# An antibody Fv against fluoroacetyl-CoA thioesterase

The starting design is an antibody Fv that sits across a set of β-strands on its target, a bacterial fluoroacetyl-CoA thioesterase. All structures here are predictions, and every binding outcome is inferred from them, not measured.

Target: MELKAGMTAKAELLVDKTCTADVWGSGNLEVLSTPRLIALMEQAATEVLKGRLEEGMTSVGTSIKMSHTAATPIGLTVWAEAKLLSFSGRTFEFYIKAFDEAGSIGEAEHTRAAVKIERFMEKVLAKRK

Starting design: VH: QVQLQESGPGLVKPSETLSLTCTVSGFSVSGAEWHWVRQAPGKGLEWLGVIDKKGSFSYNTPFTSRLTISVDTSKNQFSLKLSSVTAADTAVYYCARLDFTEFDHWGQGTLVTVSS VL: EIVLTQSPDFQSVTPKEKVTITCRASQSVSKILHWYQQKPDQSPKLLIKAASTLESGIPSRFSGSGSGTDFTLTINSLEAEDAATYYCQQEKFGLVTFGQGTKLEIK

Co-folded model of the target and the binder:
């Protein structure tokens, strides 16, 4: 399937104790942690690219600028929806909206880059010396 | 093909409630975000509010106390009620579908005049 | 609330000329700025989405640019049918605002 600007995908999460700010160390409350929401947003962006990169390739996040504007308690579902705004070469730009059952909880601008898995990991592991 | 059509009374008396319905065809009303936008004669577009896929709503601040948006999934419709109207509420009222962040489909608009 | 301010409010233009309309946001809206055309007695029509992406079926003489707070709609060779009012629009956290509009007339 060929990539096109405007393609969307989503990712969902049922908030439980593993997701909360007190467990993630990003706060003291039993609410969805911002870092976990960021991970969900990235997951939605990867779903847009799933099956649309050349064999042996994946994408890595290179930047994210986000806002987390409302808290979500344990027991509610959150979801993120990502839209591919544009791409050039191996760089992909996304806009991402996030919601819980009561409405909007955040948004993000996110950039990912396509990499060759084998070569990329070889360079990463070379840091072990 | 997605189509939106506004319906309701074209004349409403001051202090009464303006009530409009948008009928959606070619798409499930539960599958998108639905908005109301109005335009007073000779003026610009003014956003009123939204109902999202989960039934949550947000209203433009000046309208928070007077505006209600609702959905009827059985009729594939969503509706607007604006209470305590005055002549300042005379406008063409549009329903519209938001595709992520932009409006990709609009109704044809219906003029509502607030007059005695 | 994010305020969108368009310039100019009104412009009288000659066919074949290049026309530029600007939209300035009171806060950054990233690339999430859209342009609409509205002809008299008609519904608005989406022209450009996400600052620069032309909607399907829109003539290539229309283009858009910008990011953050400053955005431009350009009509490179104006045609008579382009006489209309143009609006910019943004959405952030479920809240929508429109610019005040720019009216183009032929003459």

Numbering runs sequentially along each chain, and the binder's residues are marked heavy or light.

In CDR-H3, heavy Phe100 rests against target Glu81, Lys83, Tyr95 and Lys97, while heavy Glu102 forms a salt bridge with target Lys83. Heavy Thr101 and light Ile32 both meet target Tyr95, and heavy Lys54 leans on target Trp79. In CDR-L3, light Glu91 pairs with target Lys97, light Lys92 pairs with target Glu107, and light Phe93 covers a neighbouring patch. In CDR-L1, light Ser30 and Lys31 reach target Glu109 and Glu93, respectively.

## Around target Glu107 and Glu109

Problem: Is the predicted effect of light S30R on affinity enhancing, neutral or detrimental?

Solution: Detrimental. Light Ser30 sits against target Glu109 and hydrogen-bonds to it, whereas the arginine variant cannot be placed reliably on the target. Arginine complements the glutamate's charge, but may be too long for so close a contact. The starting design remains the working design.

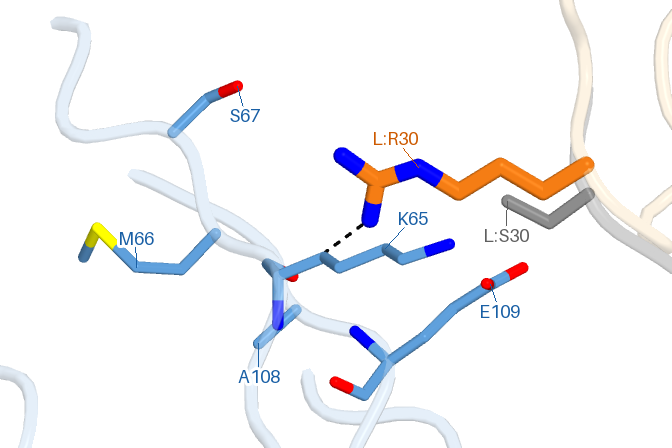
Light S30R near target Lys65, Ser67 and Glu109, with the old side chain gray, the new one orange and target residues blue. Here and below, any dashes link polar atoms that lie close in one sampled model; the text counts only contacts that most of the models share.

Problem: Does heavy F57T + light K92S hurt predicted binding?

Solution: Yes, badly. Heavy Phe57 has no consistent target contact, while light Lys92 lies along target Glu107 and forms a salt bridge with it. The variant has no dependable binding mode. Serine cannot keep that charge pair, but the two substitutions are not tested separately, and neither is kept.

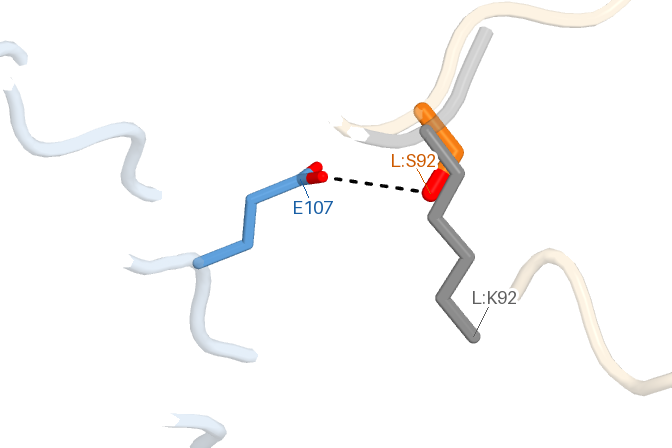
Light K92S beside target Glu107.

Problem: Can I order light F93I without expecting to lose binding?

Solution: Yes, predicted binding holds about steady. Light Phe93 covers target Ser67, Thr69, Gly106 and Glu107, and isoleucine retains all but the serine. A sizeable hydrophobic side chain seems sufficient here, even without a ring. With no clear gain, the working design keeps phenylalanine.

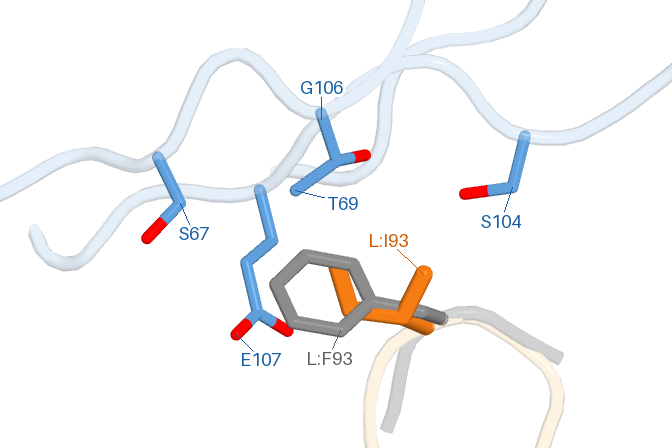
Light F93I with target Ser67, Thr69, Gly106 and Glu107.

## Around target Lys83 and Lys97

Problem: Is heavy S56K + heavy F100E enhancing, neutral or detrimental for modelled affinity?

Solution: Strongly detrimental, so the pair is dropped. Heavy Ser56 only grazes target Glu101, Ala102 and Gly103, but heavy Phe100 packs broadly and makes a backbone hydrogen bond to target Lys97. No convincing complex emerges for the variant. Putting a carboxylate where a nonpolar ring lay, beside target Glu81, is a plausible cause.

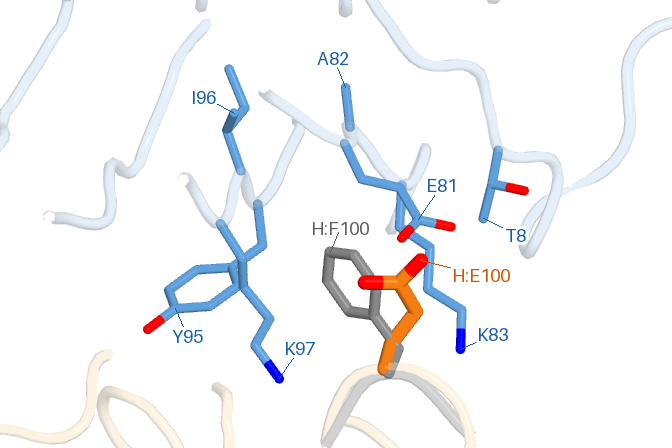
Heavy F100E, laid onto the earlier pose, with target Glu81, Lys83, Tyr95 and Lys97.

Problem: Does heavy F100Q + light I32V weaken computed binding?

Solution: Yes, severely, and neither is retained. Heavy Phe100 and light Ile32 both press on target Tyr95, and the variant's placement becomes uncertain. Glutamine is polar and valine is one carbon smaller than isoleucine, so together they probably offer that tyrosine less hydrophobic cover.

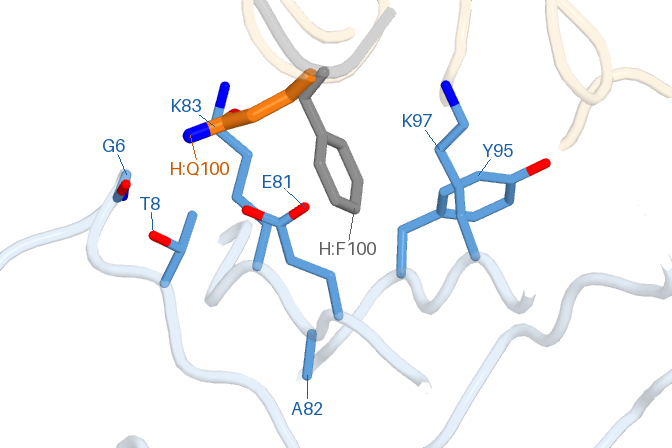
Heavy F100Q, laid onto the earlier pose, near target Glu81, Lys83 and Tyr95.

Problem: Can I order light E91Y without worrying about predicted binding?

Solution: Yes, binding is expected to improve. Light Glu91 forms a salt bridge with target Lys97. Tyrosine instead packs against that lysine, and heavy Glu33 takes over the charge pairing. The lysine thus has both a ring and a counter-charge, which may outweigh the loss of salt bridges from light Lys31 to target Glu93 and from light Lys92 to target Glu107. This variant becomes the working design.

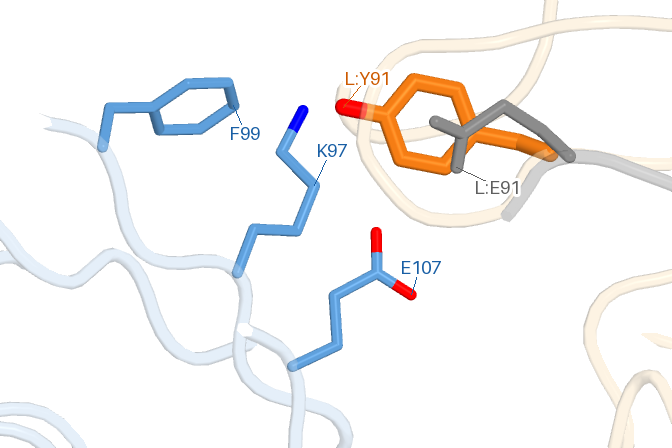
Light E91Y with target Lys97, Phe99 and Glu107.

Problem: How does heavy T101V classify for predicted affinity: enhancing, neutral or detrimental?

Solution: Detrimental. In the working design, heavy Thr101 only brushes target Lys97, and valine does the same. The substitution trades a hydroxyl for a methyl group, but the contacts do not explain the decline. Threonine stays.

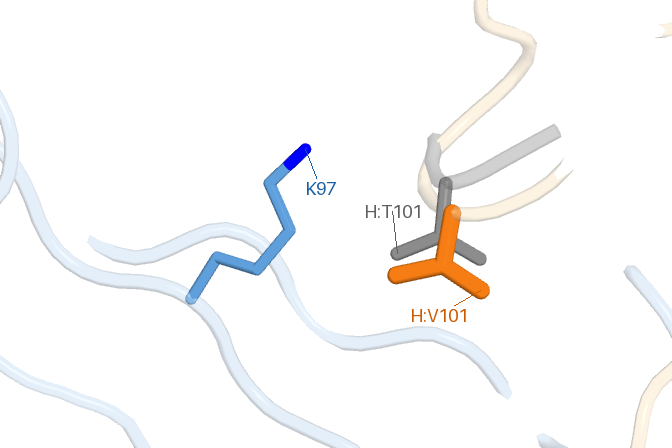
Heavy T101V beside target Lys97.

Problem: Does heavy F100I + light Y91D hurt modelled binding?

Solution: Yes, greatly, and both are set aside. Heavy Phe100 and light Tyr91 each lay a ring against target Lys97, and without them no reliable pose is found. Isoleucine is still hydrophobic and aspartate could pair with lysine, but together they apparently cannot replace two broad aromatic surfaces.

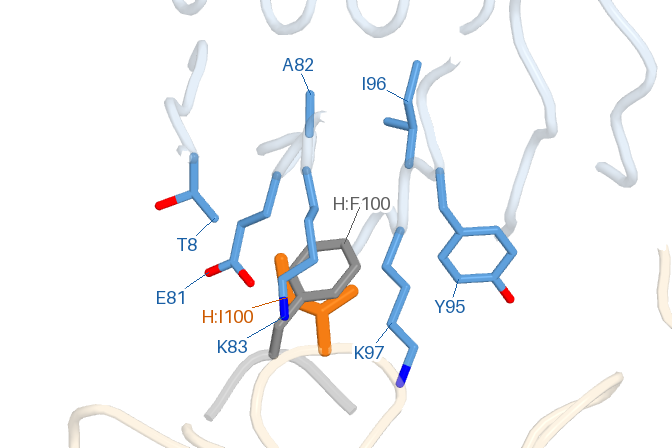
Heavy F100I with target Glu81, Lys83, Tyr95 and Lys97.

Problem: Can I order heavy F100R + heavy E102R and expect binding to hold?

Solution: No, predicted binding drops sharply. The pair removes the ring of heavy Phe100 and the salt bridge from heavy Glu102 to target Lys83, leaving no well-defined complex. Two new positive charges near target Lys83 and Lys97 are probably repelled. The working design is unchanged.

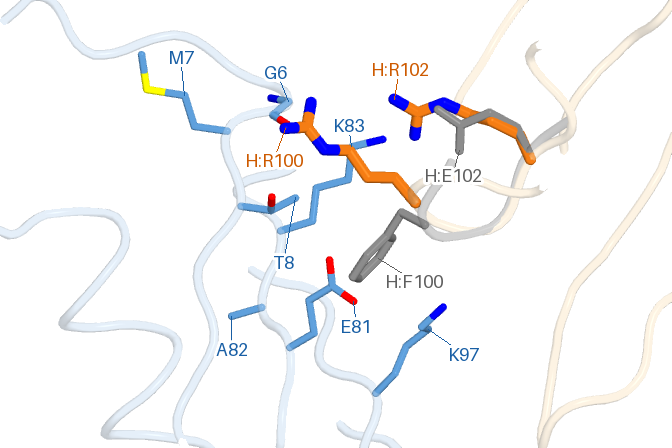
Heavy F100R + heavy E102R, laid onto the earlier pose, near target Glu81, Lys83 and Lys97.

## The CDR-H2 and CDR-L3 contacts

Problem: Is heavy S56K alone predicted to be enhancing, neutral or detrimental?

Solution: Neutral, and it is not carried forward. Heavy Ser56 now rests on target Ala102 and hydrogen-bonds to its backbone, while lysine merely skims target Glu101. Those serine contacts appear dispensable. This also points to heavy F100E as the damaging half of the earlier pair, although the working design has since changed.

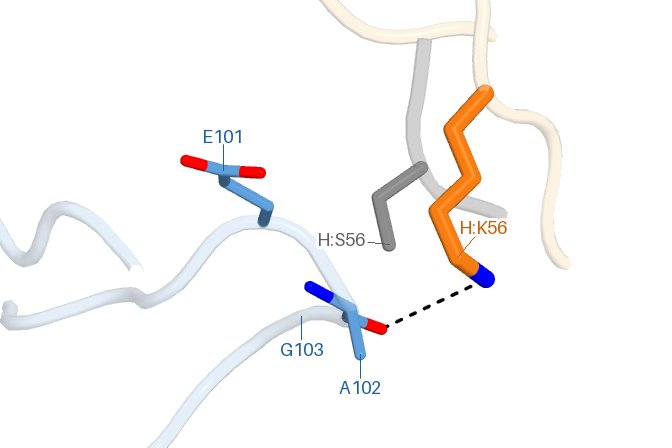
Heavy S56K beside target Glu101, Ala102 and Gly103.

Problem: Does light F93N hurt predicted binding?

Solution: Yes, by a wide margin, so it is discarded. Light Phe93 covers its original patch and now also makes a backbone hydrogen bond to target Glu107. With asparagine, the binder finds no trustworthy position. A short polar amide probably cannot supply the packing that phenylalanine or isoleucine does.

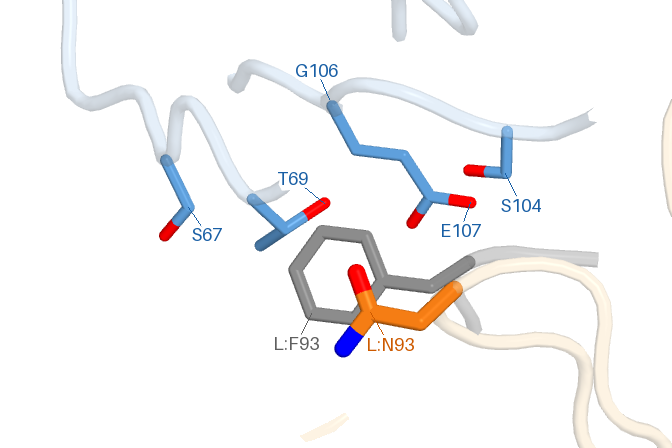
Light F93N, laid onto the earlier pose, with target Ser67, Thr69 and Glu107.

Problem: Can I order light F93Q without a likely loss of binding?

Solution: No, binding is predicted to fall steeply. Glutamine reaches farther than asparagine, yet the ring's contacts around target Thr69 and Gly106 again give way to an uncertain pose. Extra length does not seem to compensate for polarity, and phenylalanine stays.

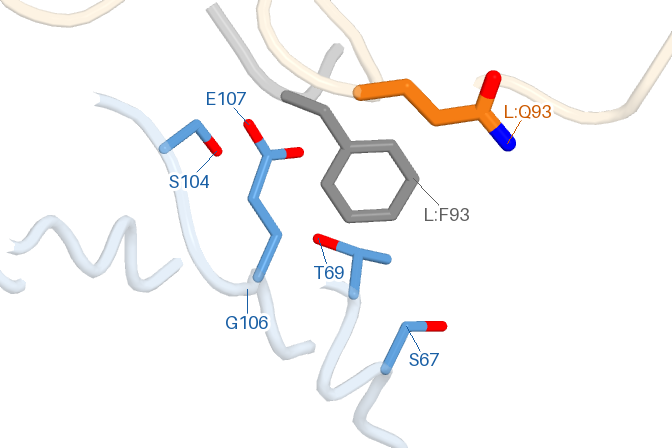
Light F93Q, laid onto the earlier pose, with target Thr69, Gly106 and Glu107.

Problem: Is the computed effect of light F93T enhancing, neutral or detrimental?

Solution: Strongly detrimental, and it is not adopted. Threonine preserves the backbone hydrogen bond to target Glu107 but loses all of the ring's packing. New contacts from heavy Phe100 to target Thr8 and from heavy Thr101 to target Tyr95 do not rescue the variant. Hydrophobic bulk therefore seems to be what light position 93 needs.

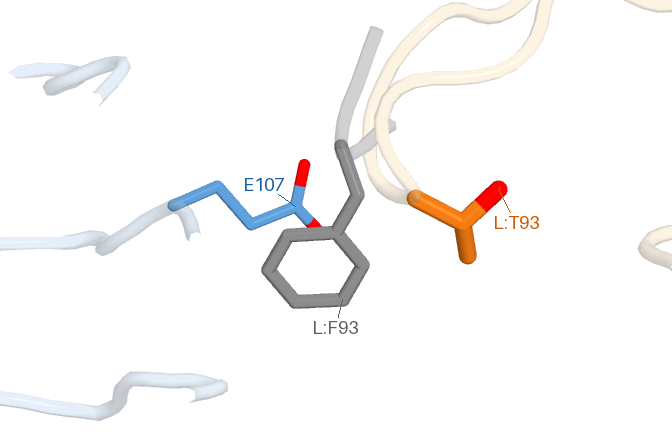
Light F93T beside target Glu107, with the old binder laid onto the new pose.

Problem: Does light K92H hurt modelled binding?

Solution: No, it helps, and it joins the working design. Light Lys92 now only grazes target Glu107, and histidine is similarly marginal against target Lys65 and Glu109. However, the binder shifts. Heavy Asp99 gains a salt bridge and a backbone hydrogen bond to target Lys83, and heavy Lys54 meets target Gly103. Light Ser30 loses its packing on target Glu109, and light Phe93 leaves target Thr69 and Gly106. The benefit probably comes from this repositioning more than from the histidine's own contacts.

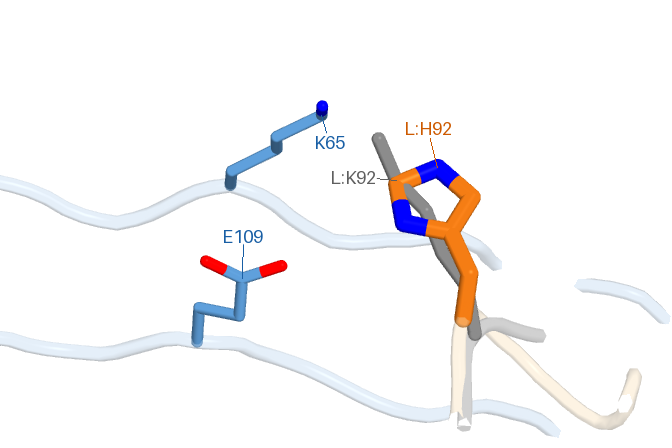
Light K92H near target Lys65 and Glu109, with the old binder laid onto the new pose.

## From target Tyr95 to the Gly103 turn

Problem: Can I order heavy D52S + light Y91F without expecting weaker binding?

Solution: No, predicted binding is far weaker, and the pair is dropped. Light Tyr91 now packs against target Tyr95, Lys97 and Glu107 and hydrogen-bonds to the last two. Phenylalanine keeps only the packing on the lysine. Heavy Asp52 lightly touches target Phe99, Gly103 and Ser104, while serine makes no lasting contact. The binder shifts, and heavy Asp99 loses its bonds to target Lys83. The missing tyrosine hydroxyl is a likely contributor, though this pair does not isolate it.

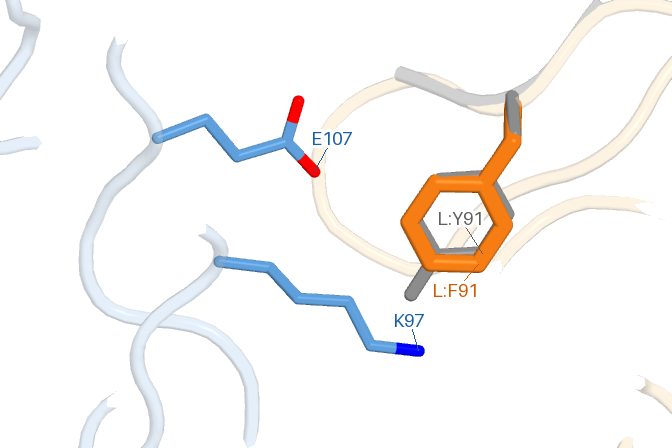
Light Y91F near target Lys97 and Glu107, with the old binder laid onto the new pose.

Problem: Is heavy F100W enhancing, neutral or detrimental for predicted affinity?

Solution: Strongly detrimental, so phenylalanine remains. Tryptophan touches the same target residues and keeps the backbone hydrogen bond to target Lys97. Elsewhere, heavy Asp99 loses its backbone hydrogen bond to target Lys83, and light Ser30 and Ile32 lose contacts with target Glu109. The larger ring may fit only at the expense of the surrounding interface.

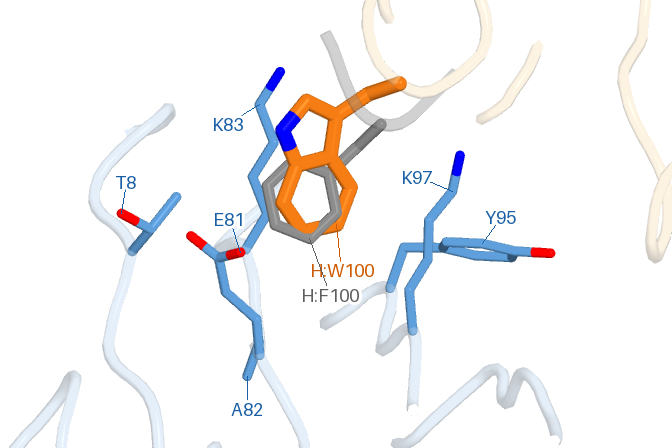
Heavy F100W with target Thr8, Glu81, Lys83, Tyr95 and Lys97.

Problem: Does heavy K54A + heavy T101V hurt computed binding?

Solution: No, it helps, and both are kept. Heavy Lys54 lies against target Ala102 and Gly103, and alanine retains only the glycine contact. Heavy Val101 rests on target Tyr95, as threonine does in the working design. A small side chain may suit the turn, and valine may suit the aromatic ring, which it did not pack against in the earlier, unfavorable heavy T101V variant. The contacts do not establish which substitution brings the gain.

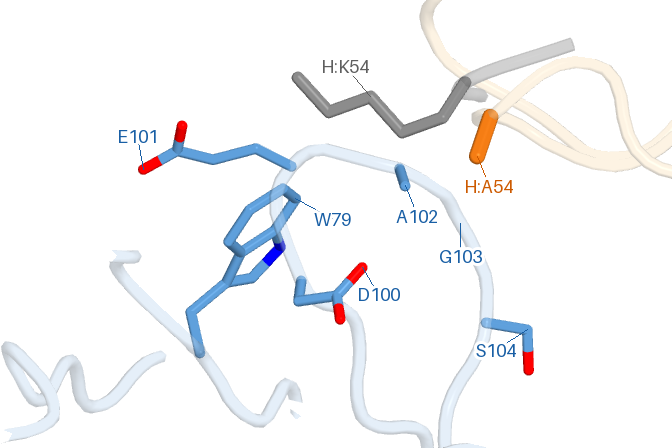
Heavy K54A near target Trp79, Ala102 and Gly103.

## The whole interface

The best design overall carries heavy K54A + heavy T101V + light E91Y + light K92H. Its interface is modelled with confidence, and its predicted binding is far better than the starting design's.

Final design: VH: QVQLQESGPGLVKPSETLSLTCTVSGFSVSGAEWHWVRQAPGKGLEWLGVIDKAGSFSYNTPFTSRLTISVDTSKNQFSLKLSSVTAADTAVYYCARLDFVEFDHWGQGTLVTVSS VL: EIVLTQSPDFQSVTPKEKVTITCRASQSVSKILHWYQQKPDQSPKLLIKAASTLESGIPSRFSGSGSGTDFTLTINSLEAEDAATYYCQQYHFGLVTFGQGTKLEIK

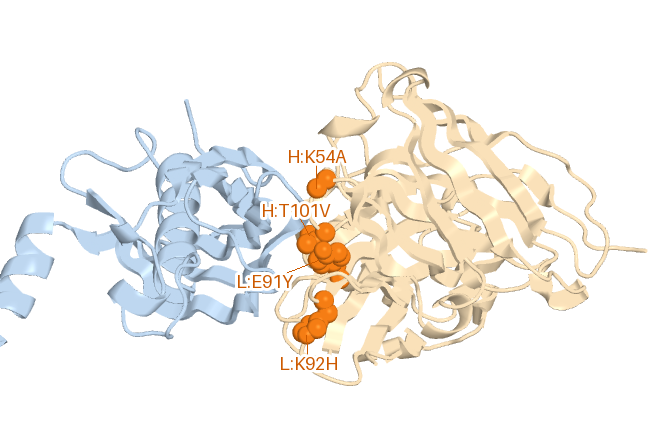
The final complex, with the target pale blue, the binder pale orange and side chains that differ from the start as orange spheres.

The predictions favor two aromatic rings around target Lys97: phenylalanine at heavy 100, and tyrosine at light 91, which also hydrogen-bonds to target Lys97 and Glu107. They favor a large hydrophobic residue at light 93, where phenylalanine finally spans target Lys65 to Ser67 and Glu107 to Glu109. Light Ile32 and heavy Val101 add nonpolar cover on target Tyr95.

Matched charges surround this packing: heavy Glu33 with target Lys97, heavy Asp99 and Glu102 with target Lys83, and heavy Lys53 with target Glu81. At the edges, the preferred design has serine at light 30, histidine at light 92 and alanine at heavy 54, the last tested only alongside heavy Val101.

The predictions argue against polar residues at light 93, arginine at light 30 and tryptophan at heavy 100. Every paired substitution that replaces heavy Phe100 or light Tyr91 also fares far worse, so both residues are best preserved.